Tuning a nanobody against the toxin HicA

The surface of the bacterial toxin HicA that this nanobody covers is made of short strands, the loops beside them and the flank of a helix. It mixes hydrophobic patches with positively charged side chains.

The HicA sequence: MINPLTPRDIVQKLRALGFSGPYPGGNHQYMVKGSLKVRIPNPHHGQTISVGLVNKIIRQAGLTEEEWEKA

The starting nanobody: QVQLVESGGGLVQAGDSLRVSCAGSGFTSSIDEMGWFRQAPGKEREFVASISRGGITNYADSVRGRFTISRDNAESMMYLQMNSLKPEDTAVYYCAADDEDLYDDYPVVRWPYWGQGTQVTVSS

Folding the sequences together gives this model.
């Protein structure tokens, strides 16, 4: 089950999955694995990142839901 | 169209310094981040350093303190000064550039623009 997450939670999961970072960028922090770049969303007012956006990250990074949940 | 051309690679000895350059052309105003990656034989391409248009720099832990990235926005040039080189720095070094407009609907992308690479070889 995919839940809303904070930016910090997303960074932790991506590190567990072999990404380096986070790196400060122009508008957003980002993480890198090989040539793949994940822009870390910057939600306002301490909000979590939506399930929809978390699912986009999982799909676009080529990860399975199982890999993501266990990370 | 965006083009990136690296130069300055070569053969050096451990402990030496080398500066590689990246000449950019065709940049639009949405091109913000530029960076250096490297790929050693049999390994994945790995991040080395990046620099934003505003001068924010990032370094992989393996090169922090030894490598310095810099950028000339007016000339669309980027540089990597590599000091205290080690045999494990041997790789093809690639210049890359990112485009902020490409991320509006895609939080995960591959860096869209790459040069052809320049070989850096550090002998022991």
């Amino acid at each position: 089950m995919i839940n809303p997450l904070t930016p910090r939670d997303i960074v932790q999961k991506l590190r567990a999955l072999g990404f380096s970072g986070p790196y400060p960028g122009g508008n957003h922090q980002y993480m890198v694995k090989g040539s793949l770049k994940v822009r870390i969303p910057n939600p306002h007012h301490g909000q979590t990142i939506s399930v929809g956006l978390v699912n986009k990250i999982i799909r676009q990074a080529g990860l399975t839901e199982e890999e993501w949940e266990k990370a | 169209q965006v083009q990136l051309v690296e130069s300055g690679g070569g053969l050096v000895q451990a402990g030496d310094s080398l500066r590689v350059s990246c000449a950019g052309s065709g940049f639009t105003s949405s091109i913000d981040e530029m960076g250096w990656f490297r790929q050693a034989p049999g390994k994945e391409r790995e991040f080395v350093a990046s620099i934003s248009r505003g001068g924010i720099t990032n370094y992989a832990d393996s090169v922090r303190g030894r490598f310095t990235i810099s950028r000339d926005n007016a000339e669309s040039m980027m540089y990597l000064q590599m000091n205290s080189l080690k045999p494990e720095d041997t790789a093809v070094y690639y210049c890359a550039a990112d485009d902020e407009d490409l991320y509006d609907d895609y939080p995960v992308v591959r860096w869209p623009y790459w040069g052809q690479g320049t070989q850096v070889t550090v002998s022991s």

Residues are numbered sequentially along each chain, without an antibody numbering scheme. All structures and effects here are computed, and none has been confirmed by experiment.

At the start, the nanobody's framework and first two binding loops, CDR1 and CDR2, cover HicA's Tyr23, Pro24, Tyr30 and Val32. Its third loop, CDR3, pairs backbone to backbone with the target from Ser35 to Arg39 and leans against the helix carrying Leu53, Lys56, Ile57 and Gln60. Each round makes one or two swaps in the running best and is compared with it. Swapped residues always belong to the nanobody.

The first round makes Tyr103→Ser and Trp111→Phe in CDR3, and predicted affinity is about the same. Tyr103 rested against HicA's Arg39, while Trp111 lay against Lys37 and made a backbone hydrogen bond with Ser35. Both side chains shrink, but the variant cannot be placed reliably, so contacts do not explain the result. The starting design remains the running best.

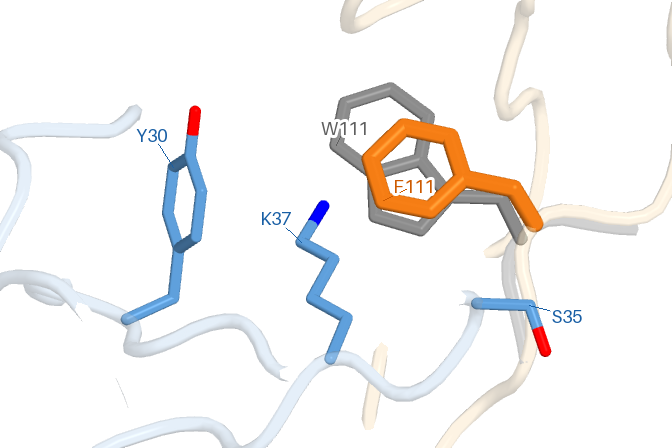
Trp111→Phe near HicA's Tyr30, Ser35 and Lys37, with the old side chain gray, the new one orange and target residues blue. The close-ups each come from a single predicted structure, whose polar contacts are dashed; some don't hold up in repeat predictions, and the text doesn't count them.

Next come Tyr106→Met and Trp111→Asn, together predicted to be harmless but no help. Tyr106 only grazed the target's Gln60, and methionine only grazes Arg39. The small, polar Asn111 holds no lasting contact, and neighbouring hydrogen bonds to Ser35 and Gln60 disappear. Why these losses cost so little is unclear. Neither swap is kept.

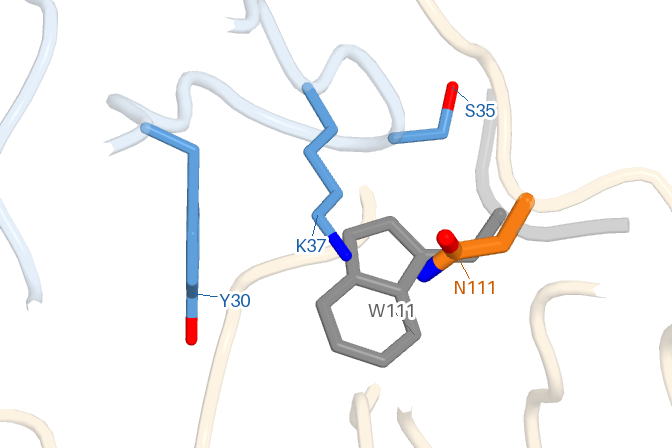
Trp111→Asn beside the target's Tyr30, Ser35 and Lys37.

Pro107→Asp, in the middle of CDR3, is expected to enhance affinity greatly. Proline lay against the HicA helix and made a backbone hydrogen bond with Arg39. Aspartate keeps that bond, leaves the helix and forms a salt bridge, a pairing of opposite charges, with Arg39. The pose shifts: the nanobody's Asp101 now reaches His28 and also bridges to Arg39, while Tyr103 loses its packing there. The gain plausibly comes from both charge pairing and a loop freed from proline's rigid ring. This becomes the running best.

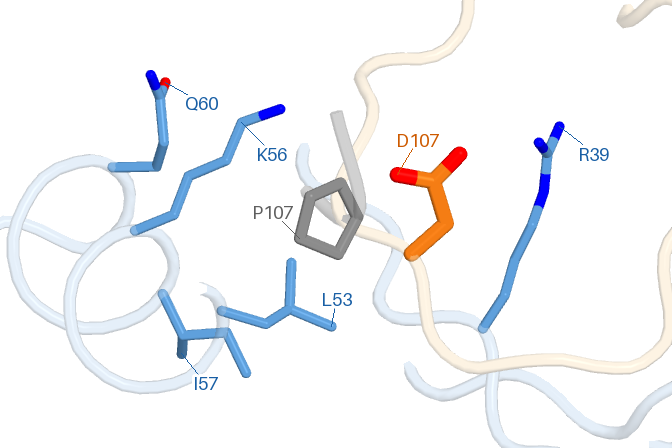
Pro107→Asp with HicA's Arg39, Leu53, Lys56, Ile57 and Gln60.

With Val108→Ser and Val109→Ile, predicted affinity is far lower. In the shifted pose, Val108 nestles among the target's Leu36, Val38, Leu53, Lys56 and Ile57, and Val109 lies over Lys37 and Arg39. The variant has no dependable pose. Polar serine seems a poor match for that largely hydrophobic pocket, though this round cannot separate the swaps. Both are dropped.

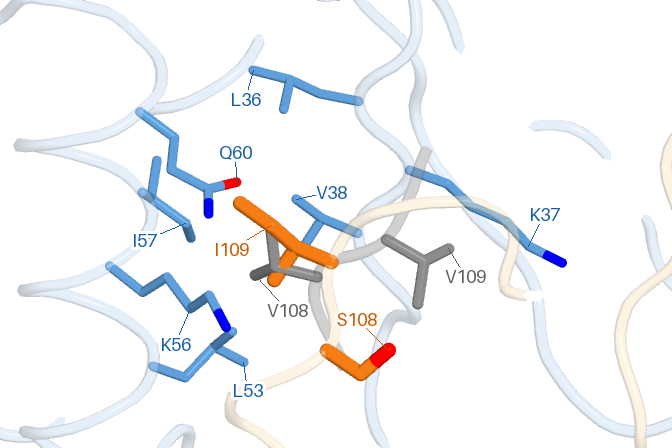
Val108→Ser and Val109→Ile among HicA's Leu36, Lys37, Val38, Leu53 and Ile57.

Asp105→Tyr is predicted to be tolerated, with no real gain. Aspartate only skimmed HicA's Arg39, Pro41 and Gln47, and tyrosine skims those and His28. Neither engages closely, which may be why trading a charge for a ring matters so little. Asp105 stays.

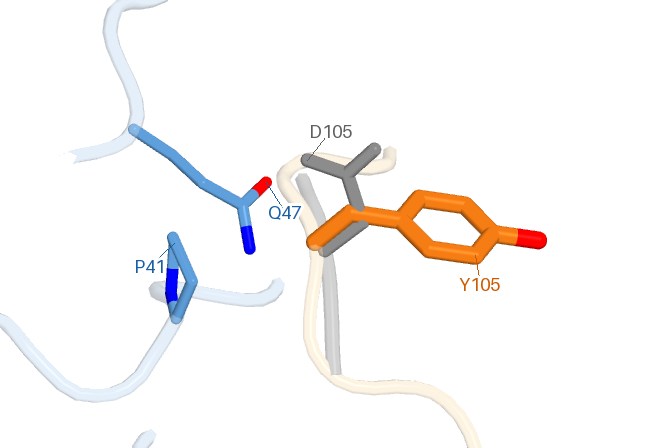
Asp105→Tyr near the target's Pro41 and Gln47.

The pair Asp104→Glu and Asp107→Ser is predicted to diminish binding sharply. Asp104 sat against a HicA loop at Pro41, hydrogen bonding to His45 and the backbone of Asn42, while Asp107 paired with Arg39. No trustworthy pose emerges. Glutamate may be too long for the first site, and serine cannot form a salt bridge at the second. Either could be responsible, and both are discarded.

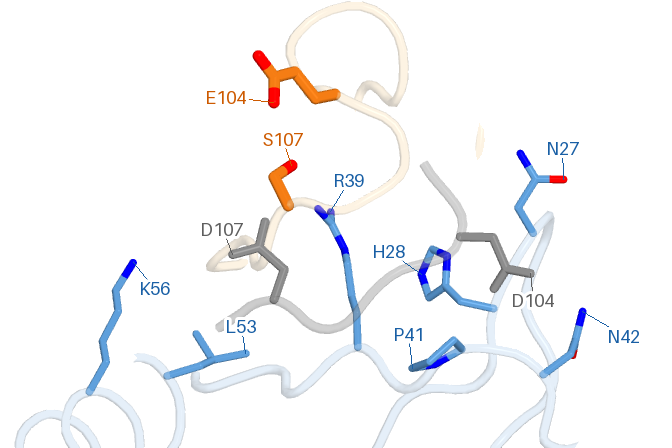
Asp104→Glu and Asp107→Ser laid onto the earlier pose, near HicA's Asn27, Arg39, Pro41 and Asn42.

Asn58→Arg in CDR2, made with Asp105→Asn in CDR3, is predicted to be very damaging. Asn58 fitted against the target's Tyr23 and Pro24 and hydrogen bonded to the Pro24 backbone. The variant's placement is uncertain. Since position 105 has already accepted tyrosine, suspicion falls on the long, positive arginine replacing a compact bonding partner. The running best stands.

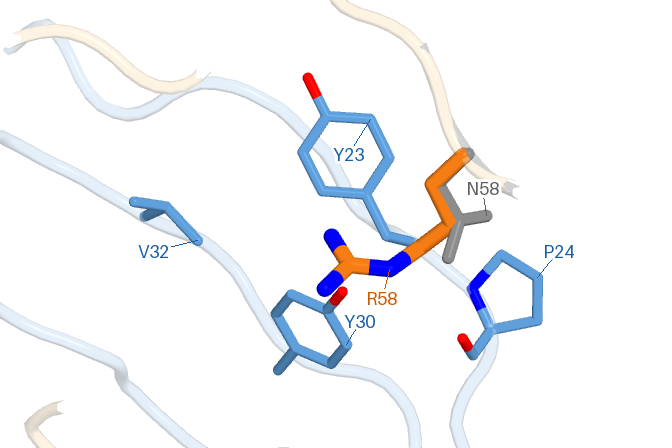
Asn58→Arg laid onto the earlier pose, beside HicA's Tyr23, Pro24, Tyr30 and Val32.

Leu102→Asp leaves predicted affinity essentially unchanged. Leucine's hydrogen bond to HicA's Asn27 came from its backbone, and aspartate merely brushes Asn27 and His28. Nearby, the nanobody's Asp104 trades contact with Pro41 for His28. The side chain at 102 appears to do little, and the swap is not adopted here.

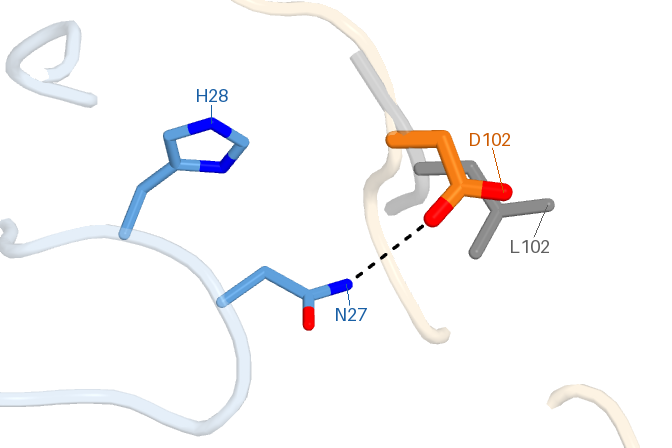
Leu102→Asp next to the target's Asn27 and His28.

Combining Val108→Gly with Arg110→Ser is expected to reduce affinity severely. Glycine leaves no side chain for the pocket between HicA's strand and helix. Serine gives up the reach that let Arg110 lie along Ser35 and Leu36 and hydrogen bond to the Gln60 backbone. With no reliable pose, lost packing is only a likely explanation. Neither swap goes forward.

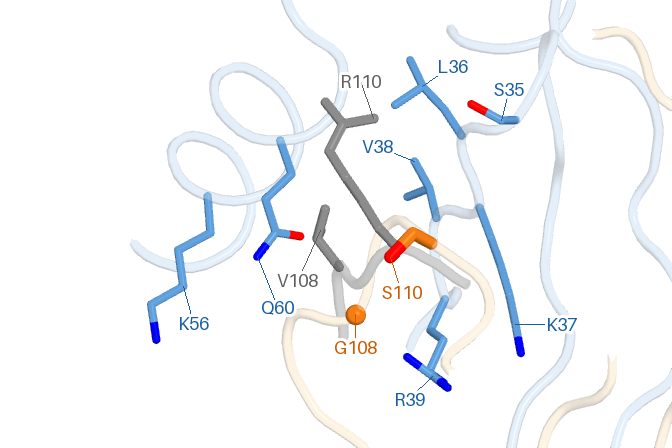
Val108→Gly and Arg110→Ser with HicA's Ser35, Leu36, Val38, Lys56 and Gln60.

Predicted affinity is much lower after Asp107→Ala and Arg110→Phe. Alanine cannot pair with the target's Arg39, and phenylalanine lacks the polar groups arginine offered near Ser35 and Gln60. The model settles on no clear arrangement, and the cost cannot be divided between the swaps. Both are set aside.

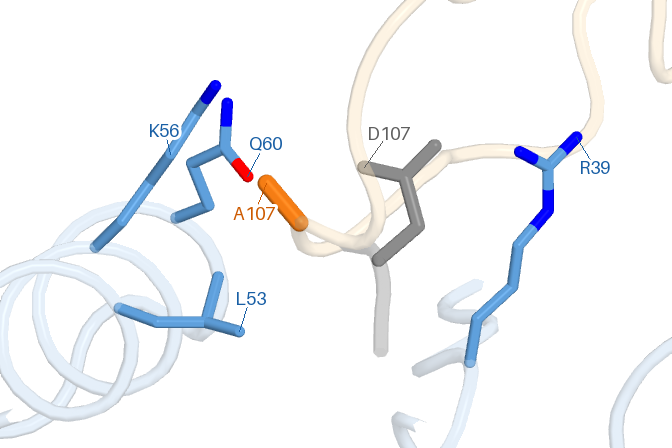
Asp107→Ala near HicA's Arg39, Leu53, Lys56 and Gln60.

Asp101→Tyr with Asp107→Tyr is predicted to be strongly harmful. Both aspartates formed salt bridges with HicA's Arg39, and Asp101 also touched His28. The variant cannot be positioned with confidence, but replacing two small acids with bulky neutral rings could both weaken the attraction and crowd the site. The aspartates remain.

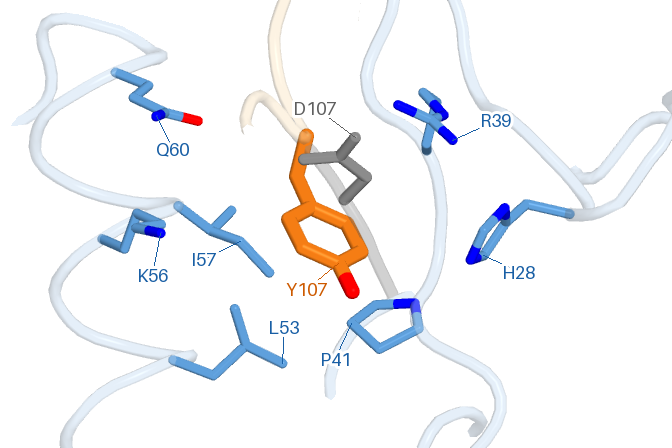
Asp107→Tyr with the target's His28, Arg39, Pro41 and helix residues including Leu53.

Val109→Ile and Arg110→Glu are predicted to be harmless, though without benefit, and are not kept. Isoleucine preserves the backbone bond to HicA's Lys37 but loses valine's packing. Glutamate still hydrogen bonds to Ser35 while letting go of Leu36 and Gln60. Elsewhere, gains such as a backbone bond from the nanobody's Glu100 to Arg39 may offset the losses. Since Ile109 is accepted here, Ser108 looks the likelier culprit in their earlier pairing.

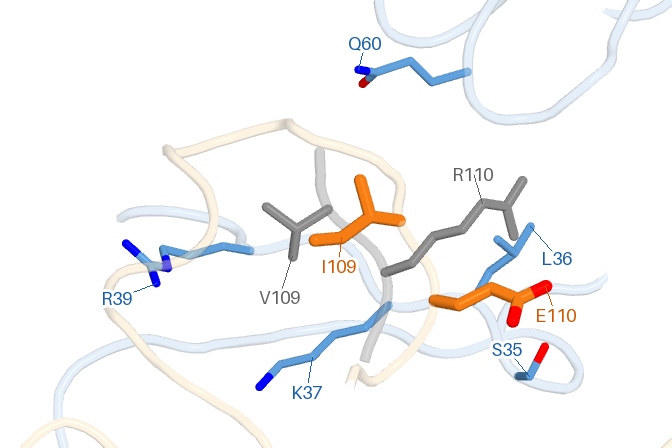
Val109→Ile and Arg110→Glu along HicA's Ser35, Leu36, Lys37, Arg39 and Gln60.

The next round, Asp101→Leu with Arg110→Phe, is predicted to diminish binding heavily. Leucine resembles aspartate in shape but cannot make its salt bridge to the target's Arg39, and Arg110's hydrogen bonds are at risk too. No credible pose is available to show which matters more. The running best is unchanged.

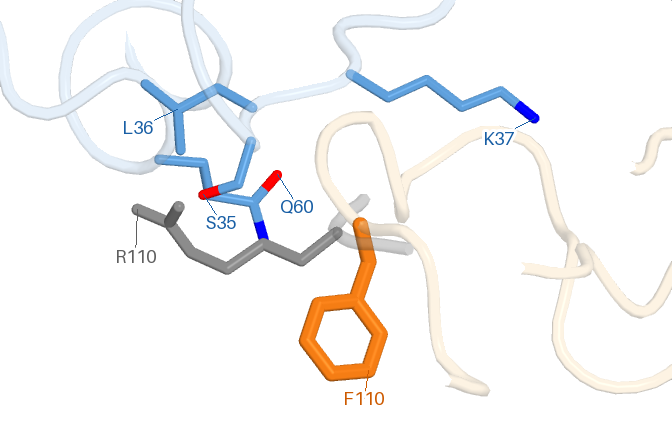
Arg110→Phe beside HicA's Ser35, Leu36, Lys37 and Gln60.

On its own, Val108→Tyr is expected to reduce affinity by a wide margin and is rejected. The variant finds no convincing pose. Valine fitted between HicA's Val38 and the helix residues Leu53 and Ile57, where a large ring probably lacks room. Together with the serine and glycine variants, this suggests a pocket suited to a compact hydrophobic group.

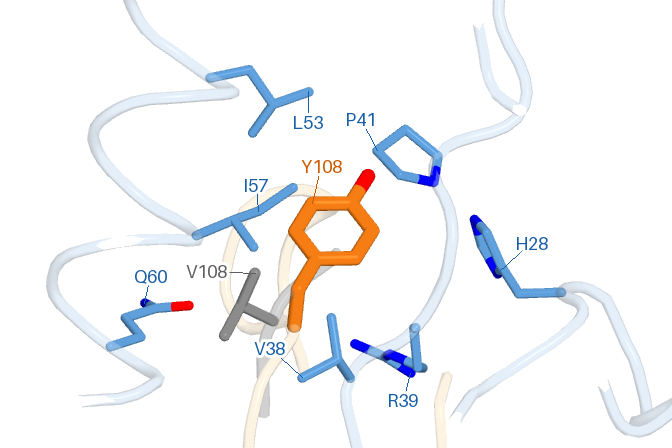
Val108→Tyr among the target's Val38, Arg39, Leu53, Ile57 and Gln60.

Leu102→Asp returns with Val109→Tyr, and predicted affinity is higher. Asp102 has no persistent target contact. Tyr109 keeps the backbone bond with HicA's Lys37 and lies against that residue, as aromatic rings often do along a lysine's carbon chain. Around Arg39, the nanobody's Asp105 gains a salt bridge while Asp98 loses one. Because Asp102 alone changed little, tyrosine is the likelier source of the gain, although the two may cooperate. Both enter the running best.

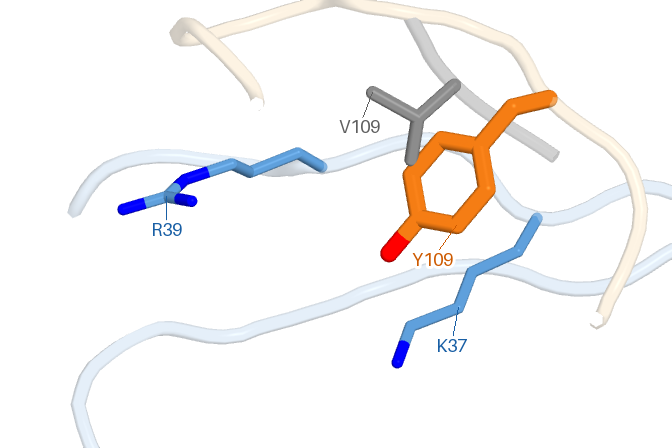
Val109→Tyr with HicA's Lys37 and Arg39.

Tyr103→Glu together with Arg110→Phe is predicted to boost binding. Tyr103 had been left at the fringe of the target's Arg39, whereas Glu103 hydrogen bonds through its backbone to His28. Phe110 gives up the hydrogen bond to Ser35 but lies against Ser35, Leu36 and Gln60. Asp101 takes over from Asp105 in bridging to Arg39. Both swaps are carried forward, and neither can claim the credit alone. Phenylalanine's earlier setbacks may therefore have come from the accompanying loss of Asp107 or Asp101, though the surrounding loop has since changed.

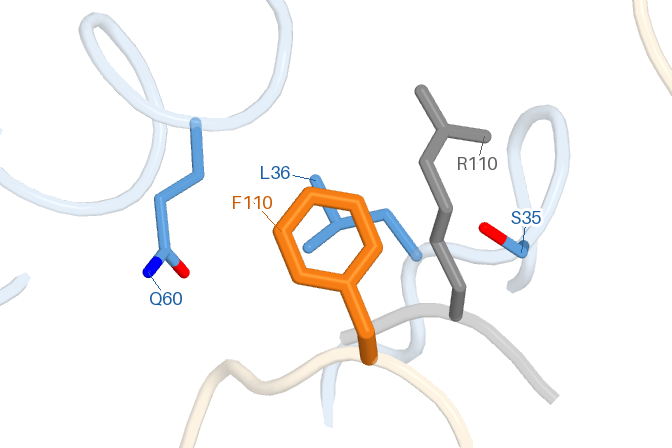
Arg110→Phe against HicA's Ser35, Leu36 and Gln60.

Asp107→Gln is predicted to be tolerated, with little change either way. In this running best, Asp107 touches HicA's Arg39 and bonds with its backbone but no longer forms a salt bridge. Glutamine keeps those contacts and adds a hydrogen bond to Arg39, while Tyr109 loses one to Lys37. A neutral polar group thus seems sufficient here, perhaps because Asp101 supplies the charge. Asp107 is retained.

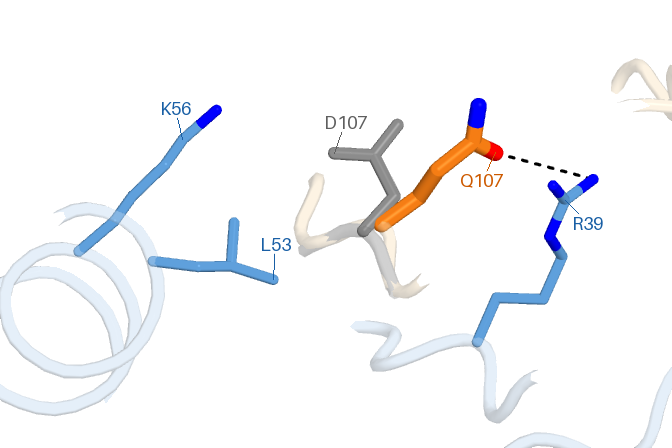
Asp107→Gln near the target's Arg39, Leu53 and Lys56.

Tyr106→Leu and Tyr109→Arg are predicted to be highly damaging, and both are dropped. Tyr106, peripheral in the starting pose, now sits among HicA's Ile10, Ile40, Pro41, Ile49 and Leu53 and hydrogen bonds to the Gln47 backbone. Leucine touches only Arg39, and the nanobody's Asp104 loses its bonds to Asn42 and His45. Arg109 keeps only the backbone bond with Lys37 and brings a like charge near it. The vacated pocket and the repulsion could each contribute.

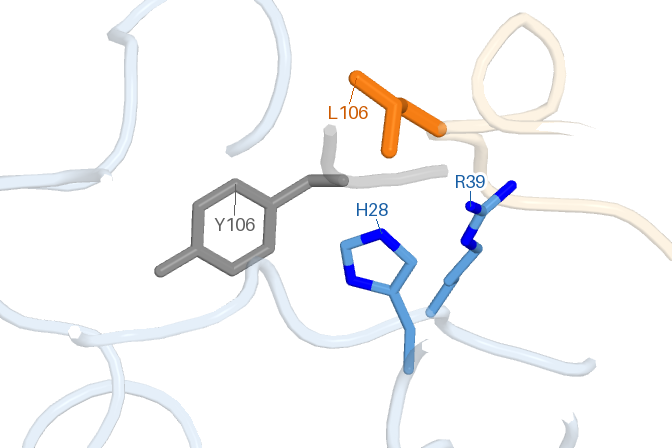
Tyr106→Leu, with the old binder laid onto the new pose, near HicA's His28 and Arg39.

After Phe110→Leu, predicted affinity is about level. Leucine still covers the target's Ser35 and Leu36 but no longer reaches Gln60, suggesting that a smaller hydrophobic side chain does most of the same job. Phe110 stays.

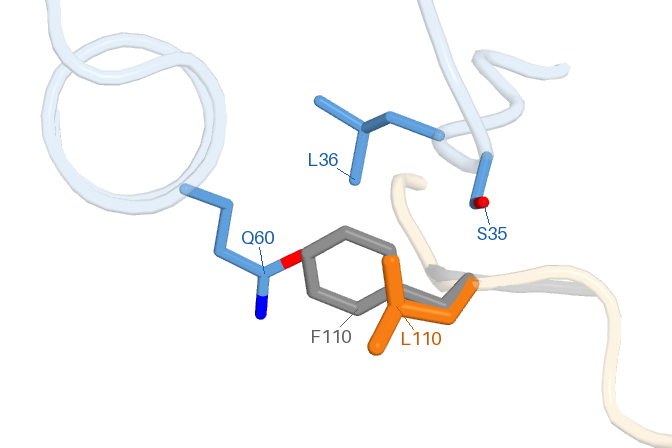
Phe110→Leu beside HicA's Ser35, Leu36 and Gln60.

The best design overall carries Leu102→Asp, Tyr103→Glu, Pro107→Asp, Val109→Tyr and Arg110→Phe, all in CDR3. Its interface is modelled with confidence, and its predicted affinity is far higher than at the start.

Its sequence: QVQLVESGGGLVQAGDSLRVSCAGSGFTSSIDEMGWFRQAPGKEREFVASISRGGITNYADSVRGRFTISRDNAESMMYLQMNSLKPEDTAVYYCAADDEDDEDDYDVYFWPYWGQGTQVTVSS

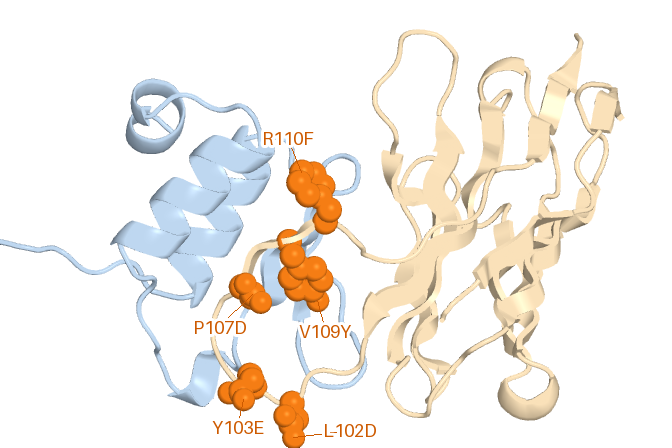
The whole final complex, with HicA pale blue, the nanobody pale orange and side chains that differ from the start as orange spheres.

Against HicA, the predictions favor a CDR3 that pairs with the backbone at Ser35, Lys37 and Arg39 and surrounds Arg39 with acidic or polar groups. On the nanobody, that means aspartate at 101 and aspartate or glutamine, rather than proline, at 107. They favor a compact valine at 108 between strand and helix, tyrosine at 106 in the pocket by the target's Ile40 and Ile49, and tyrosine at 109 along Lys37. Phenylalanine or leucine suits 110, while 102 and 105 appear permissive. Asp104 and Asn58 seem worth preserving for their hydrogen bonds, though each was changed only alongside another swap.

The predictions argue against bulk at 108 and, less directly, against shrinking that side chain, putting nonpolar or aromatic groups at 101 or 107, or placing arginine at 58 or 109.